# Shaping an antibody against a Bacteroidota SCP2 protein

The target is an SCP2 sterol-binding domain-containing protein from Bacteroidota: MDVKKFLFDLPNKANPDVLEGMSTLFHFDVADAGQFTVQLENGKLSVTEGFSGEPSCKVTTSAESFSKLISGDLNPMMAMMTGKLKISNPGEMLKYAKVFGLM

The starting antibody Fv, numbered sequentially along its heavy (H:) and light (L:) chains, is: VH: QVQLVQSGAEVKKPGSSVKVSCKASGGSFSNHTFSWVRQAPGQGLEYLGWIYPKNGNKKYNEKFKGRVTITADKSTSTAYMELSSLRSEDTAVYYCARGEREDEAPPLLFYYWGQGTMVTVSS VL: DVVMTQSPLSLPVTLGQPASISCRSSQSLEDGGPFADLYWFQQRPGQSPRRLIYKISKRDSGVPDRFSGSGSGTDFTLKISRVEAEDVGVYYCMQAILELFTFGQGTKLEIK

Structure prediction before any mutation:
């Protein structure tokens, strides 16, 4: 899959009613695909290329692992245990993953 | 066939340490998660921690953090668990367990089990 | 801290009759999202534990189809449709969330 295209489409997939009153900033460091900032501020979800701002959660993975996580071919808990997925703030990830439409 | 063989029973005094080994055979070693679980006499199972030998990633149950050390030796295909500052409450059978498969599909943890190692802590 | 509560703790059953074991968690499985799972284990007398069920309801290879798992949220059940002599032992549920693994206290199944 095209990781950049997937991430940049997240604002189009997110449920706007759930976004109200929420604020967070994620960095996605995806080997072989790039670095991205996913920000929720004032009910608006935006995605930009590169790292900006201070993240509440950093996600580190590879393009291959990211694709498998999204398709369901790689279990997220096993990915964390084996080092294919690193999440600096798992609680933040759980809180916002559904909100972003990543789950 | 996958087999996990643990070290023999130990009798320890309070305040000492014990190191239990778990030698794996019949499959690759480094590409699987190894976990440690204990069972006090007449009691249930209690999780201690895990290690992924390929990269050394590990996690401990917070209850035992500071007293438990989990390691792996890839050259001998052996995982280790060391528990320090032993108390009488640490008397238990200690098990190692391995996942069923490598990094695919659902979390298939705790599939292969060692025979257990009885550790008795008494004065 | 997550607490897994099993009921009953002791379960005497007549051969050929059904058995049902309940497991309740203080934390919903849904709270862990994709980082969560629920397992069932059997420990026969004098033996190491054996995994029976993963993903709430999926039987491991070699586990007889008389074993079934179900549930959601905080409430889970292991059923044995027709208890056989070889089913004697202690049964444990275990919740996995974000690399934290919590076992229930066990249910001892005996033939009466």
């Amino acid at each position: 899959m095209d990781v950049k295209k997937f991430l940049f489409d997240l604002p189009n997939k997110a449920n706007p009613d759930v976004l109200e009153g929420m604020s967070t900033l994620f960095h996605f460091d995806v080997a072989d695909a790039g670095q991205f900032t996913v920000q929720l501020e004032n009910g608006k979800l935006s995605v930009t290329e590169g790292f900006s701002g201070e993240p509440s959660c950093k996600v580190t993975t590879s393009a291959e692992s990211f694709s498998k996580l999204i398709s369901g071919d790689l279990n997220p808990m096993m990915a964390m245990m084996t080092g294919k997925l690193k999440i600096s703030n798992p609680g933040e990830m759980l809180k916002y993953a559904k909100v972003f439409g990543l789950m | 066939q996958v087999q996990l063989v643990q070290s023999g029973a130990e009798v320890k005094k309070p305040g000492s340490s014990v190191k239990v080994s778990c030698k794996a055979s019949g499959g690759s070693f480094s590409n699987h998660t190894f976990s440690w679980v204990r069972q006090a006499p007449g009691q249930g199972l209690e999780y201690l921690g895990w290690i992924y030998p390929k990269n050394g990633n590990k996690k401990y149950n917070e209850k035992f953090k500071g007293r438990v050390t989990i390691t792996a030796d890839k050259s001998t295909s052996t995982a280790y668990m060391e528990l320090s500052s032993l108390r009488s409450e640490d008397t238990a059978v200690y098990y190692c367990a391995r996942g069923e498969r490598e990094d695919e599909a659902p979390p298939l943890l705790f599939y292969y089990w060692g025979q257990g190692t009885m550790v008795t802590v008494s004065s | 801290d997550v607490v897994m509560t099993q009921s009953p703790l002791s379960l005497p059953v007549t051969l050929g009759q059904p058995a049902s074991i309940s497991c309740r968690s203080s934390q919903s499985l849904e709270d862990g999202g994709p980082f969560a799972d629920l397992y069932w284990f059997q420990q026969r007398p004098g033996q190491s534990p054996r995994r029976l069920i993963y993903k709430i309801s999926k039987r491991d290879s070699g586990v007889p189809d008389r074993f079934s798992g179900s549930g959601s949220g905080t409430d889970f059940t292991l059923k044995i449709s027709r208890v056989e002599a070889e089913d004697v032992g202690v049964y444990y549920c275990m919740q996995a969330i974000l690399e934290l693994f919590t076992f229930g206290q066990g249910t001892k199944l005996e033939i009466k």

All structures and binding outcomes here are computed predictions, and none has been measured in an assay.

## 1. L:Asp31 to Gly, L:Ala36 to Ser, L:Ala96 to Phe

Together, these mutations are expected to leave affinity about the same, so the start remains the working design. In CDR-L3, L:Phe96 rests on target Met77 just as alanine did, while the two CDR-L1 positions make little contact before or after. Nearby contacts are both gained and lost, perhaps cancelling out.

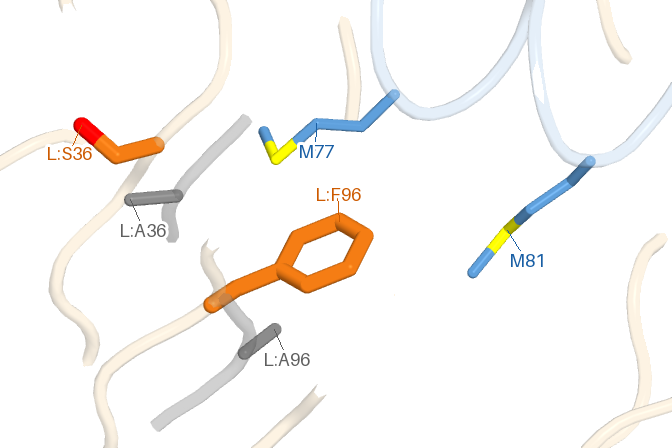
L:Ala96 to Phe and L:Ala36 to Ser near target Met77 and Met81, with old side chains gray, new ones orange and target residues blue. Each close-up shows one of several predicted models, with close polar atoms joined by dashes; the text goes by what most predictions agree on, which may be fewer bonds.

## 2. H:Tyr52 to Leu

Leucine at this CDR-H2 position is expected to reduce affinity, and tyrosine stays. The tyrosine lies against target Thr82. Its broad ring may be hard to replace, but the mutant cannot be placed reliably on the target, leaving the cause uncertain.

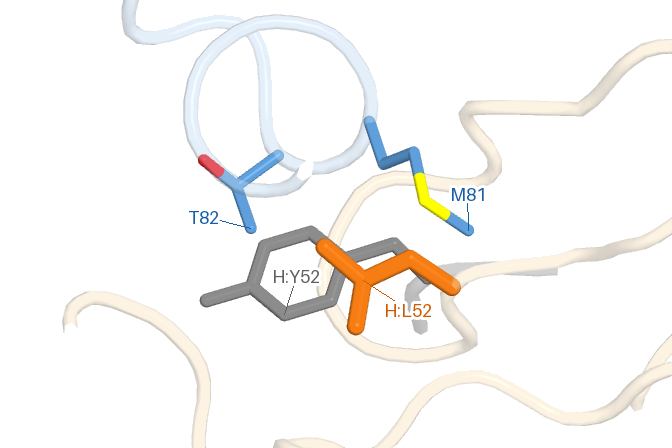
H:Tyr52 to Leu beside target Met81 and Thr82.

## 3. H:Asn55 to Ser, H:Leu109 to Lys, L:Pro34 to Val

Predicted affinity falls with this trio, which is dropped. Originally, H:Asn55 hydrogen-bonds to the target's Thr82 backbone, H:Leu109 meets its Met78 and Met81, and L:Pro34 meets its Pro76 and Met103. A charged lysine among methionines could be costly, but the new binding geometry is uncertain and no mutation can be singled out.

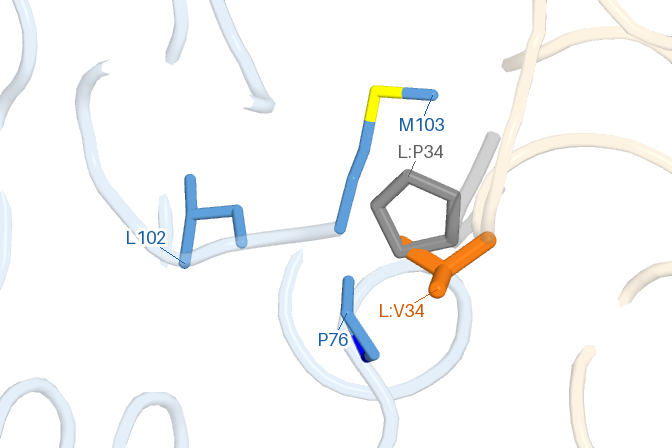
L:Pro34 to Val with target Pro76, Leu102 and Met103.

## 4. H:Asn57 to Phe

This CDR-H2 mutation is expected to reduce affinity and is set aside. The asparagine skims the target from Met80 to Gly83. A bulky ring may not fit there, though the model offers no dependable placement to confirm that.

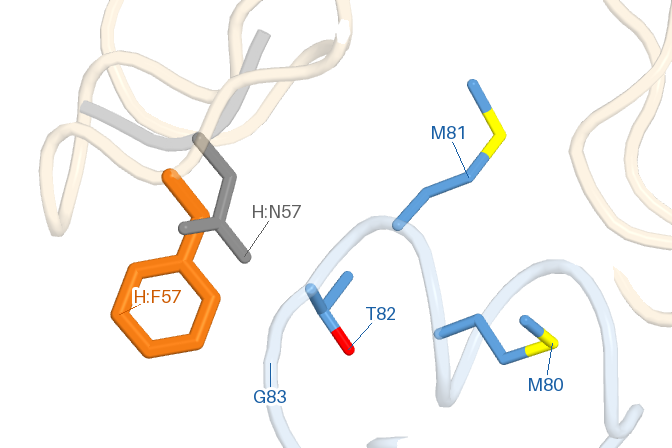
H:Asn57 to Phe alongside target Met80 through Gly83.

## 5. H:Thr33 to Ile

Isoleucine here is expected to enhance affinity greatly, and it enters the working design. Threonine at this CDR-H1 position contacts target Met81, whereas isoleucine reaches Met78 too. L:Glu99 also picks up target Met80. Exchanging a hydroxyl for more hydrocarbon probably suits these greasy methionines, while preserving the branch next to the backbone.

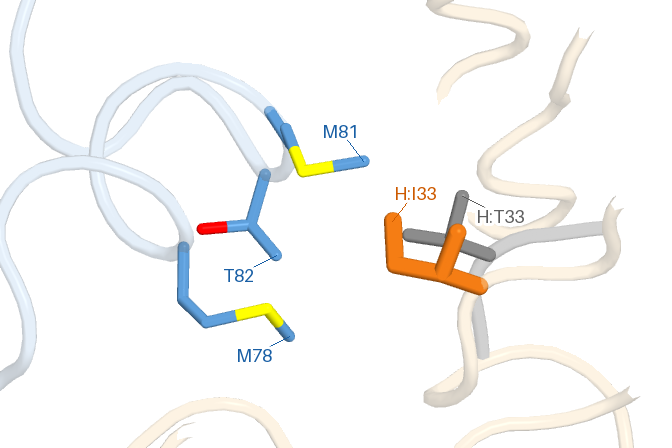
H:Thr33 to Ile with target Met78, Met81 and Thr82.

## 6. L:Phe35 to Trp

Little change in affinity is expected from the larger ring, so phenylalanine stays. This CDR-L1 residue already nestles among target Pro76, Met80, Leu85, Ile87, Met93 and Leu94. Tryptophan keeps them all, adding target Met77 and a hydrogen bond to the Pro76 backbone. Phenylalanine may already capture most of what this hydrophobic pocket offers.

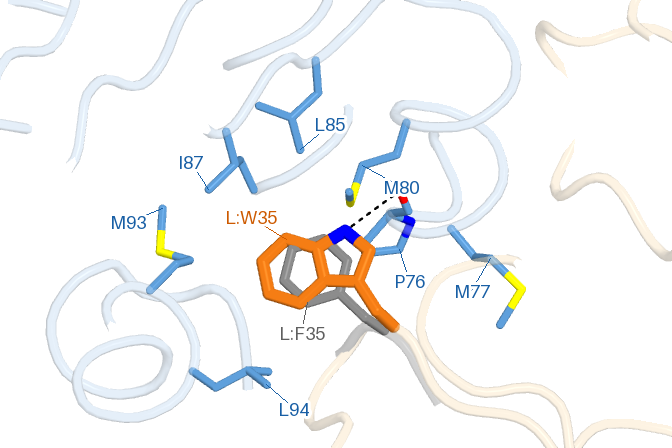
L:Phe35 to Trp among target residues including Pro76, Met80, Ile87 and Leu94.

## 7. H:Tyr52 to Thr, H:Pro107 to Trp, L:Asp31 to Leu

This combination is expected to reduce affinity sharply and is discarded. At H:52, packing against target Thr82 gives way to a hydrogen bond with the Met81 backbone. In CDR-H3, tryptophan loses proline's contact with target Asn75, while L:31 still only grazes target Leu94.

Also gone are the H:Asn57 hydrogen bond to the target's Met81 backbone and the H:Asp103 salt bridge to its Lys84. The heavy-chain mutations look the likelier cause, although neither is tested alone.

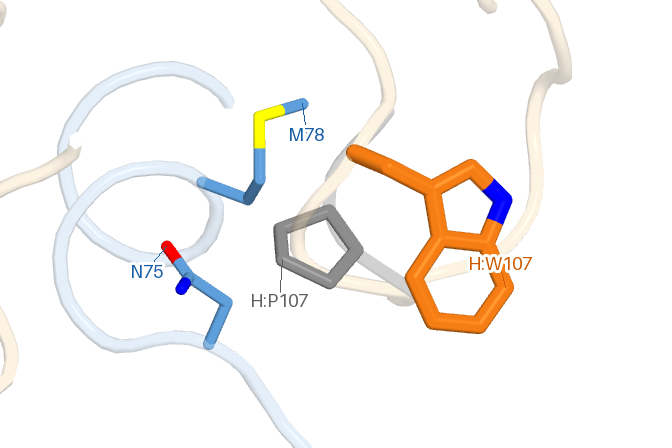
H:Pro107 to Trp near target Asn75 and Met78.

## 8. L:Gly32 to Val

Predicted affinity holds roughly level with valine, and the working design is unchanged. The added CDR-L1 side chain settles against target Leu94, which glycine hardly reaches. However, L:Phe35 loses target Met80 and Ile87, and L:Glu99 loses target Met81, possibly offsetting the gain.

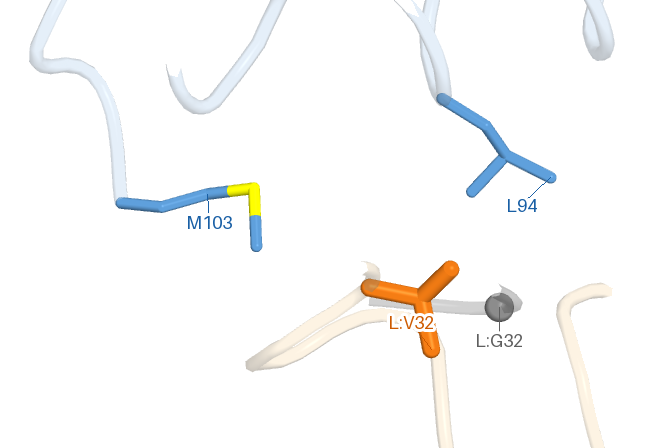
L:Gly32 to Val beside target Leu94 and Met103.

## 9. H:Trp50 to Ile

Reduced affinity is expected from this CDR-H2 mutation, so tryptophan is retained. Isoleucine keeps the contact with target Met81 and adds Met77, but its surroundings shift. The H:Asn55 hydrogen bond moves from the target's Thr82 backbone to that of Met81, H:Leu109 loses target Met81, and the H:Asp103 salt bridge disappears. Other contacts form without apparently compensating, which suggests that the large ring helps position its neighbours.

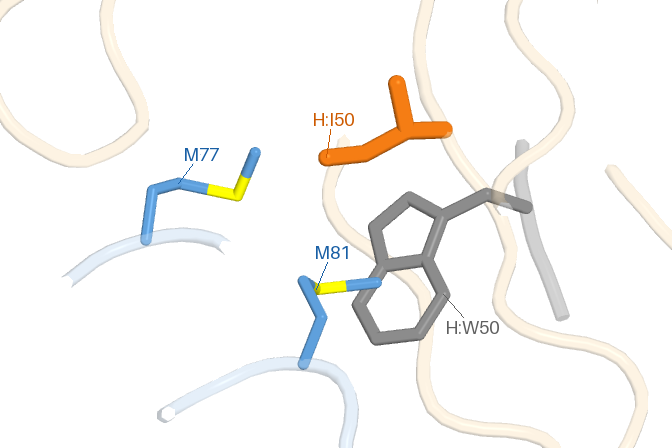
H:Trp50 to Ile with target Met77 and Met81.

## 10. H:Pro106 to Asp

A large enhancement in affinity is expected from aspartate, which joins H:Ile33 in the working design. Proline has no lasting target contact, and aspartate only brushes target Asn75 and Met78, so direct contacts explain little.

The surrounding CDR-H3 loop changes more. H:Glu104 gains a backbone-to-backbone hydrogen bond with target Asn75 and leans on Lys84, while H:Ala105 meets target Asp73. Removing the rigid proline may let the loop settle better, despite the loss of the H:Asp103 salt bridge.

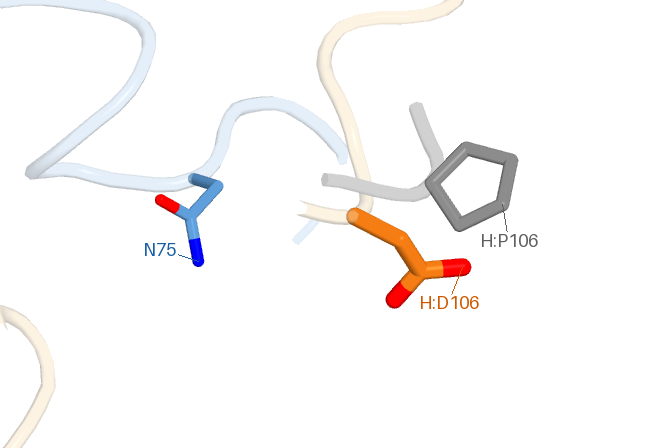
H:Pro106 to Asp near target Asn75.

## 11. H:Ile33 to Leu, H:Tyr52 to Leu, H:Leu109 to Phe

These mutations are expected to reduce affinity, and none is kept. H:Leu33 still touches target Met81, H:Leu52 still touches target Thr82, and H:Phe109 trades target Met78 for Met77 while keeping Met81. Elsewhere, H:Glu104 loses its packing against target Lys84, and H:Pro107 leaves target Met77. Shape seems to matter as well as hydrophobicity, though the individual effects cannot be separated.

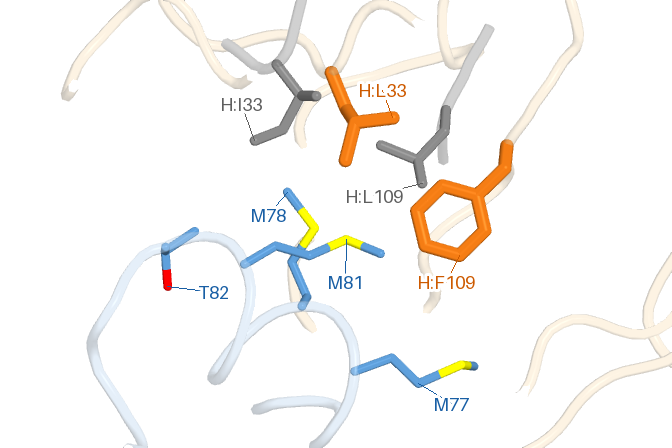
H:Leu109 to Phe and H:Ile33 to Leu with target Met77, Met78, Met81 and Thr82.

## 12. H:Ala105 to Lys, L:Gly32 to Val, L:Phe35 to Trp

This set is expected to enhance affinity, and all three mutations are carried forward. Like alanine, H:Lys105 contacts target Asp73, now placing a positive charge near the acid. L:Val32 firms up the contact with target Leu94. L:Trp35 extends the pocket contacts to target Leu85 and Ala97 and hydrogen-bonds to the Leu102 backbone.

H:Glu104 also exchanges packing against target Lys84 for a salt bridge with Lys68, and the L:Pro34 backbone bonds to target Asn75. Both light-chain mutations were neutral alone in an earlier working design, so the gain could come from the lysine, the combination or the altered CDR-H3.

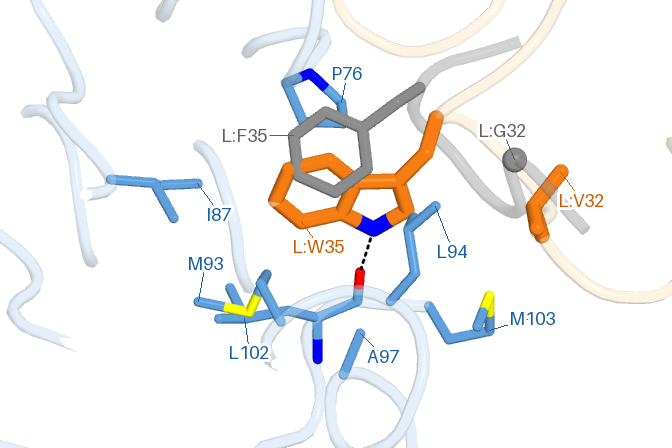
L:Phe35 to Trp and L:Gly32 to Val among target residues including Pro76, Leu94, Ala97 and Leu102.

## 13. H:Tyr52 to Leu, H:Asn55 to His, L:Trp35 to Leu

Predicted affinity drops steeply with these mutations, which are discarded. H:Leu52 maintains contact with target Thr82, but H:His55 loses the hydrogen bond to that residue's backbone. L:Leu35 retains only target Pro76 and Leu94, and the hydrogen bonds from L:35 and L:Pro34 vanish. An underfilled pocket and missing polar anchors plausibly both contribute.

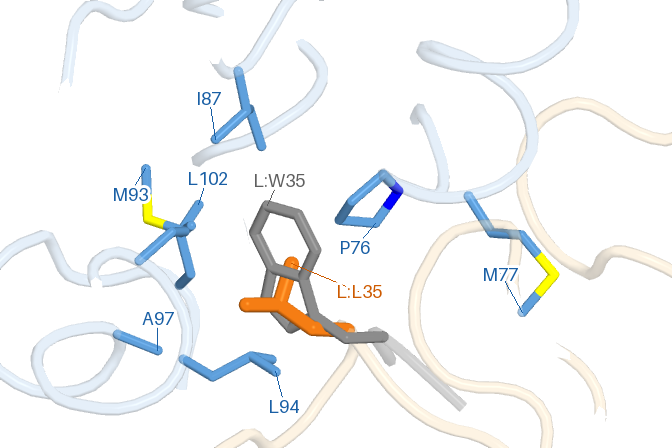
L:Trp35 to Leu among target residues including Pro76, Ile87, Leu94 and Leu102.

## 14. L:Val32 to Tyr

Tyrosine is expected to make little difference to affinity, so valine remains. Both lie against target Leu94, and the larger ring finds no additional partner.

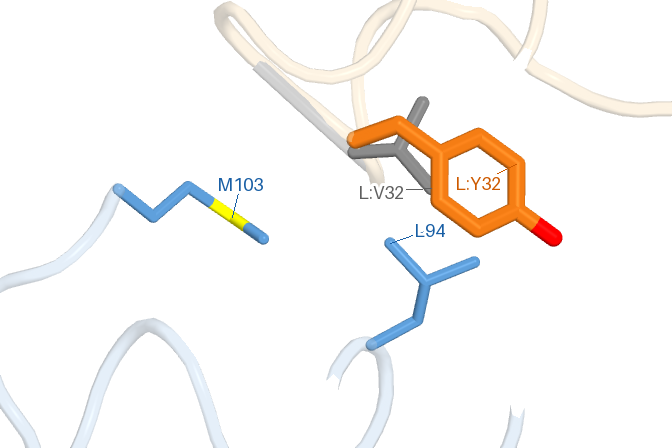
L:Val32 to Tyr beside target Leu94 and Met103.

## 15. H:Lys105 to His

With histidine, expected affinity is about the same, and the working design keeps lysine. Histidine preserves the contact with target Asp73 and adds a hydrogen bond to the Gly72 backbone. That bond may merely make up for a weaker positive charge.

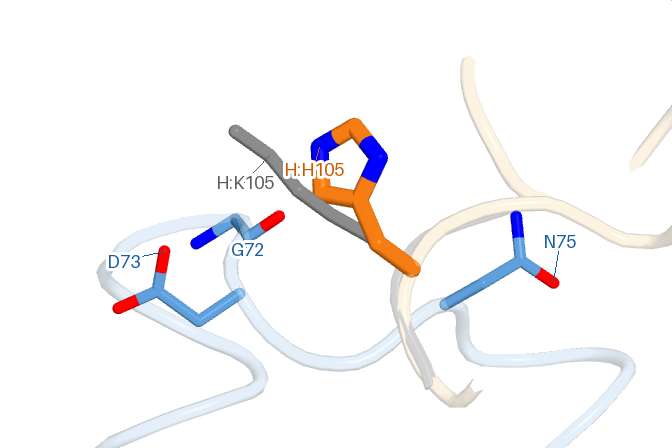
H:Lys105 to His with target Gly72, Asp73 and Asn75.

## 16. H:Ile33 to Leu, H:Trp50 to Met, L:Ala36 to Trp

This design is expected to reduce affinity and is not adopted. Both heavy-chain replacements keep target Met81 and add Met77, with H:Leu33 also reaching Met78. L:Trp36 loses alanine's faint touch on target Met77. Meanwhile, H:Leu109 leaves target Met81, and L:Trp35 and L:Glu99 both leave target Met80. The new methionine contacts may come at the expense of better-fitting ones.

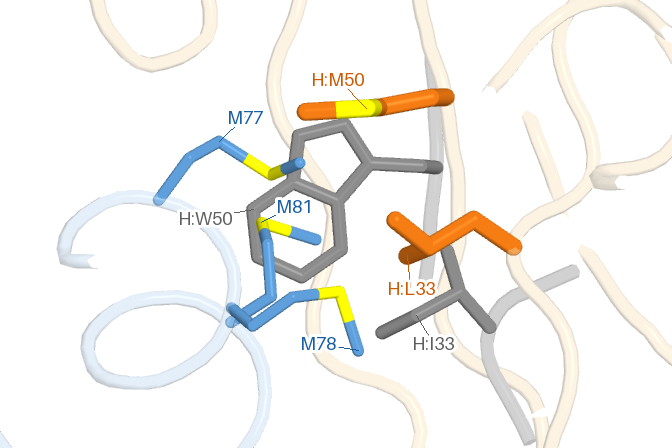
H:Ile33 to Leu and H:Trp50 to Met with target Met77, Met78 and Met81.

## What the target wants

Design 12 is the best overall, with predicted affinity far above that of the start. It carries H:Thr33 to Ile, H:Ala105 to Lys, H:Pro106 to Asp, L:Gly32 to Val and L:Phe35 to Trp.

Its sequence is: VH: QVQLVQSGAEVKKPGSSVKVSCKASGGSFSNHIFSWVRQAPGQGLEYLGWIYPKNGNKKYNEKFKGRVTITADKSTSTAYMELSSLRSEDTAVYYCARGEREDEKDPLLFYYWGQGTMVTVSS VL: DVVMTQSPLSLPVTLGQPASISCRSSQSLEDVGPWADLYWFQQRPGQSPRRLIYKISKRDSGVPDRFSGSGSGTDFTLKISRVEAEDVGVYYCMQAILELFTFGQGTKLEIK

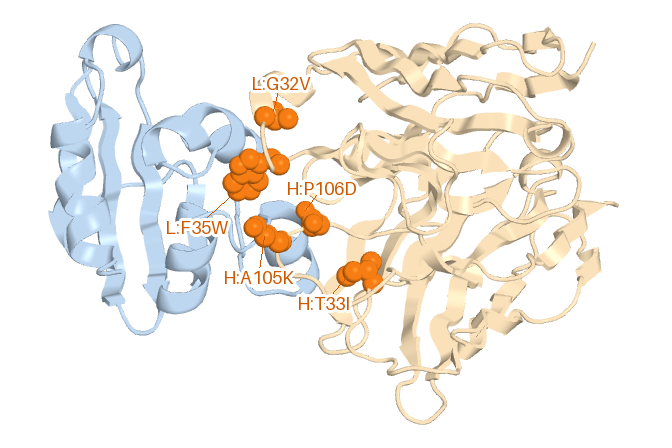
The final complex, with the target pale blue, the binder pale orange and side chains that differ from the start as orange spheres.

The predictions favor well-fitted hydrophobic side chains around target Met81, supplied by H:Ile33, H:Trp50, H:Leu109 and L:Phe101. They also favor a large aromatic at L:35, in the pocket lined by target Pro76, Met80, Ile87 and Leu94. Alongside, H:Tyr52 covers target Thr82, while the small polar H:Asn55 and H:Asn57 bond to the target backbone.

In CDR-H3, the predictions prefer aspartate to proline at H:106, probably because it helps neighbouring residues engage target Asp73, Asn75 and Lys84. There is more latitude at H:105, which accepts lysine or histidine, and at L:32, which accepts valine or tyrosine.

The mutations to avoid are those that replace the rings at H:50 or H:52 with smaller side chains, put a bulky ring at H:57 or, judging from a combined design, shrink L:35 to leucine. Extra contacts alone do not reliably enhance predicted affinity, especially when they displace existing ones.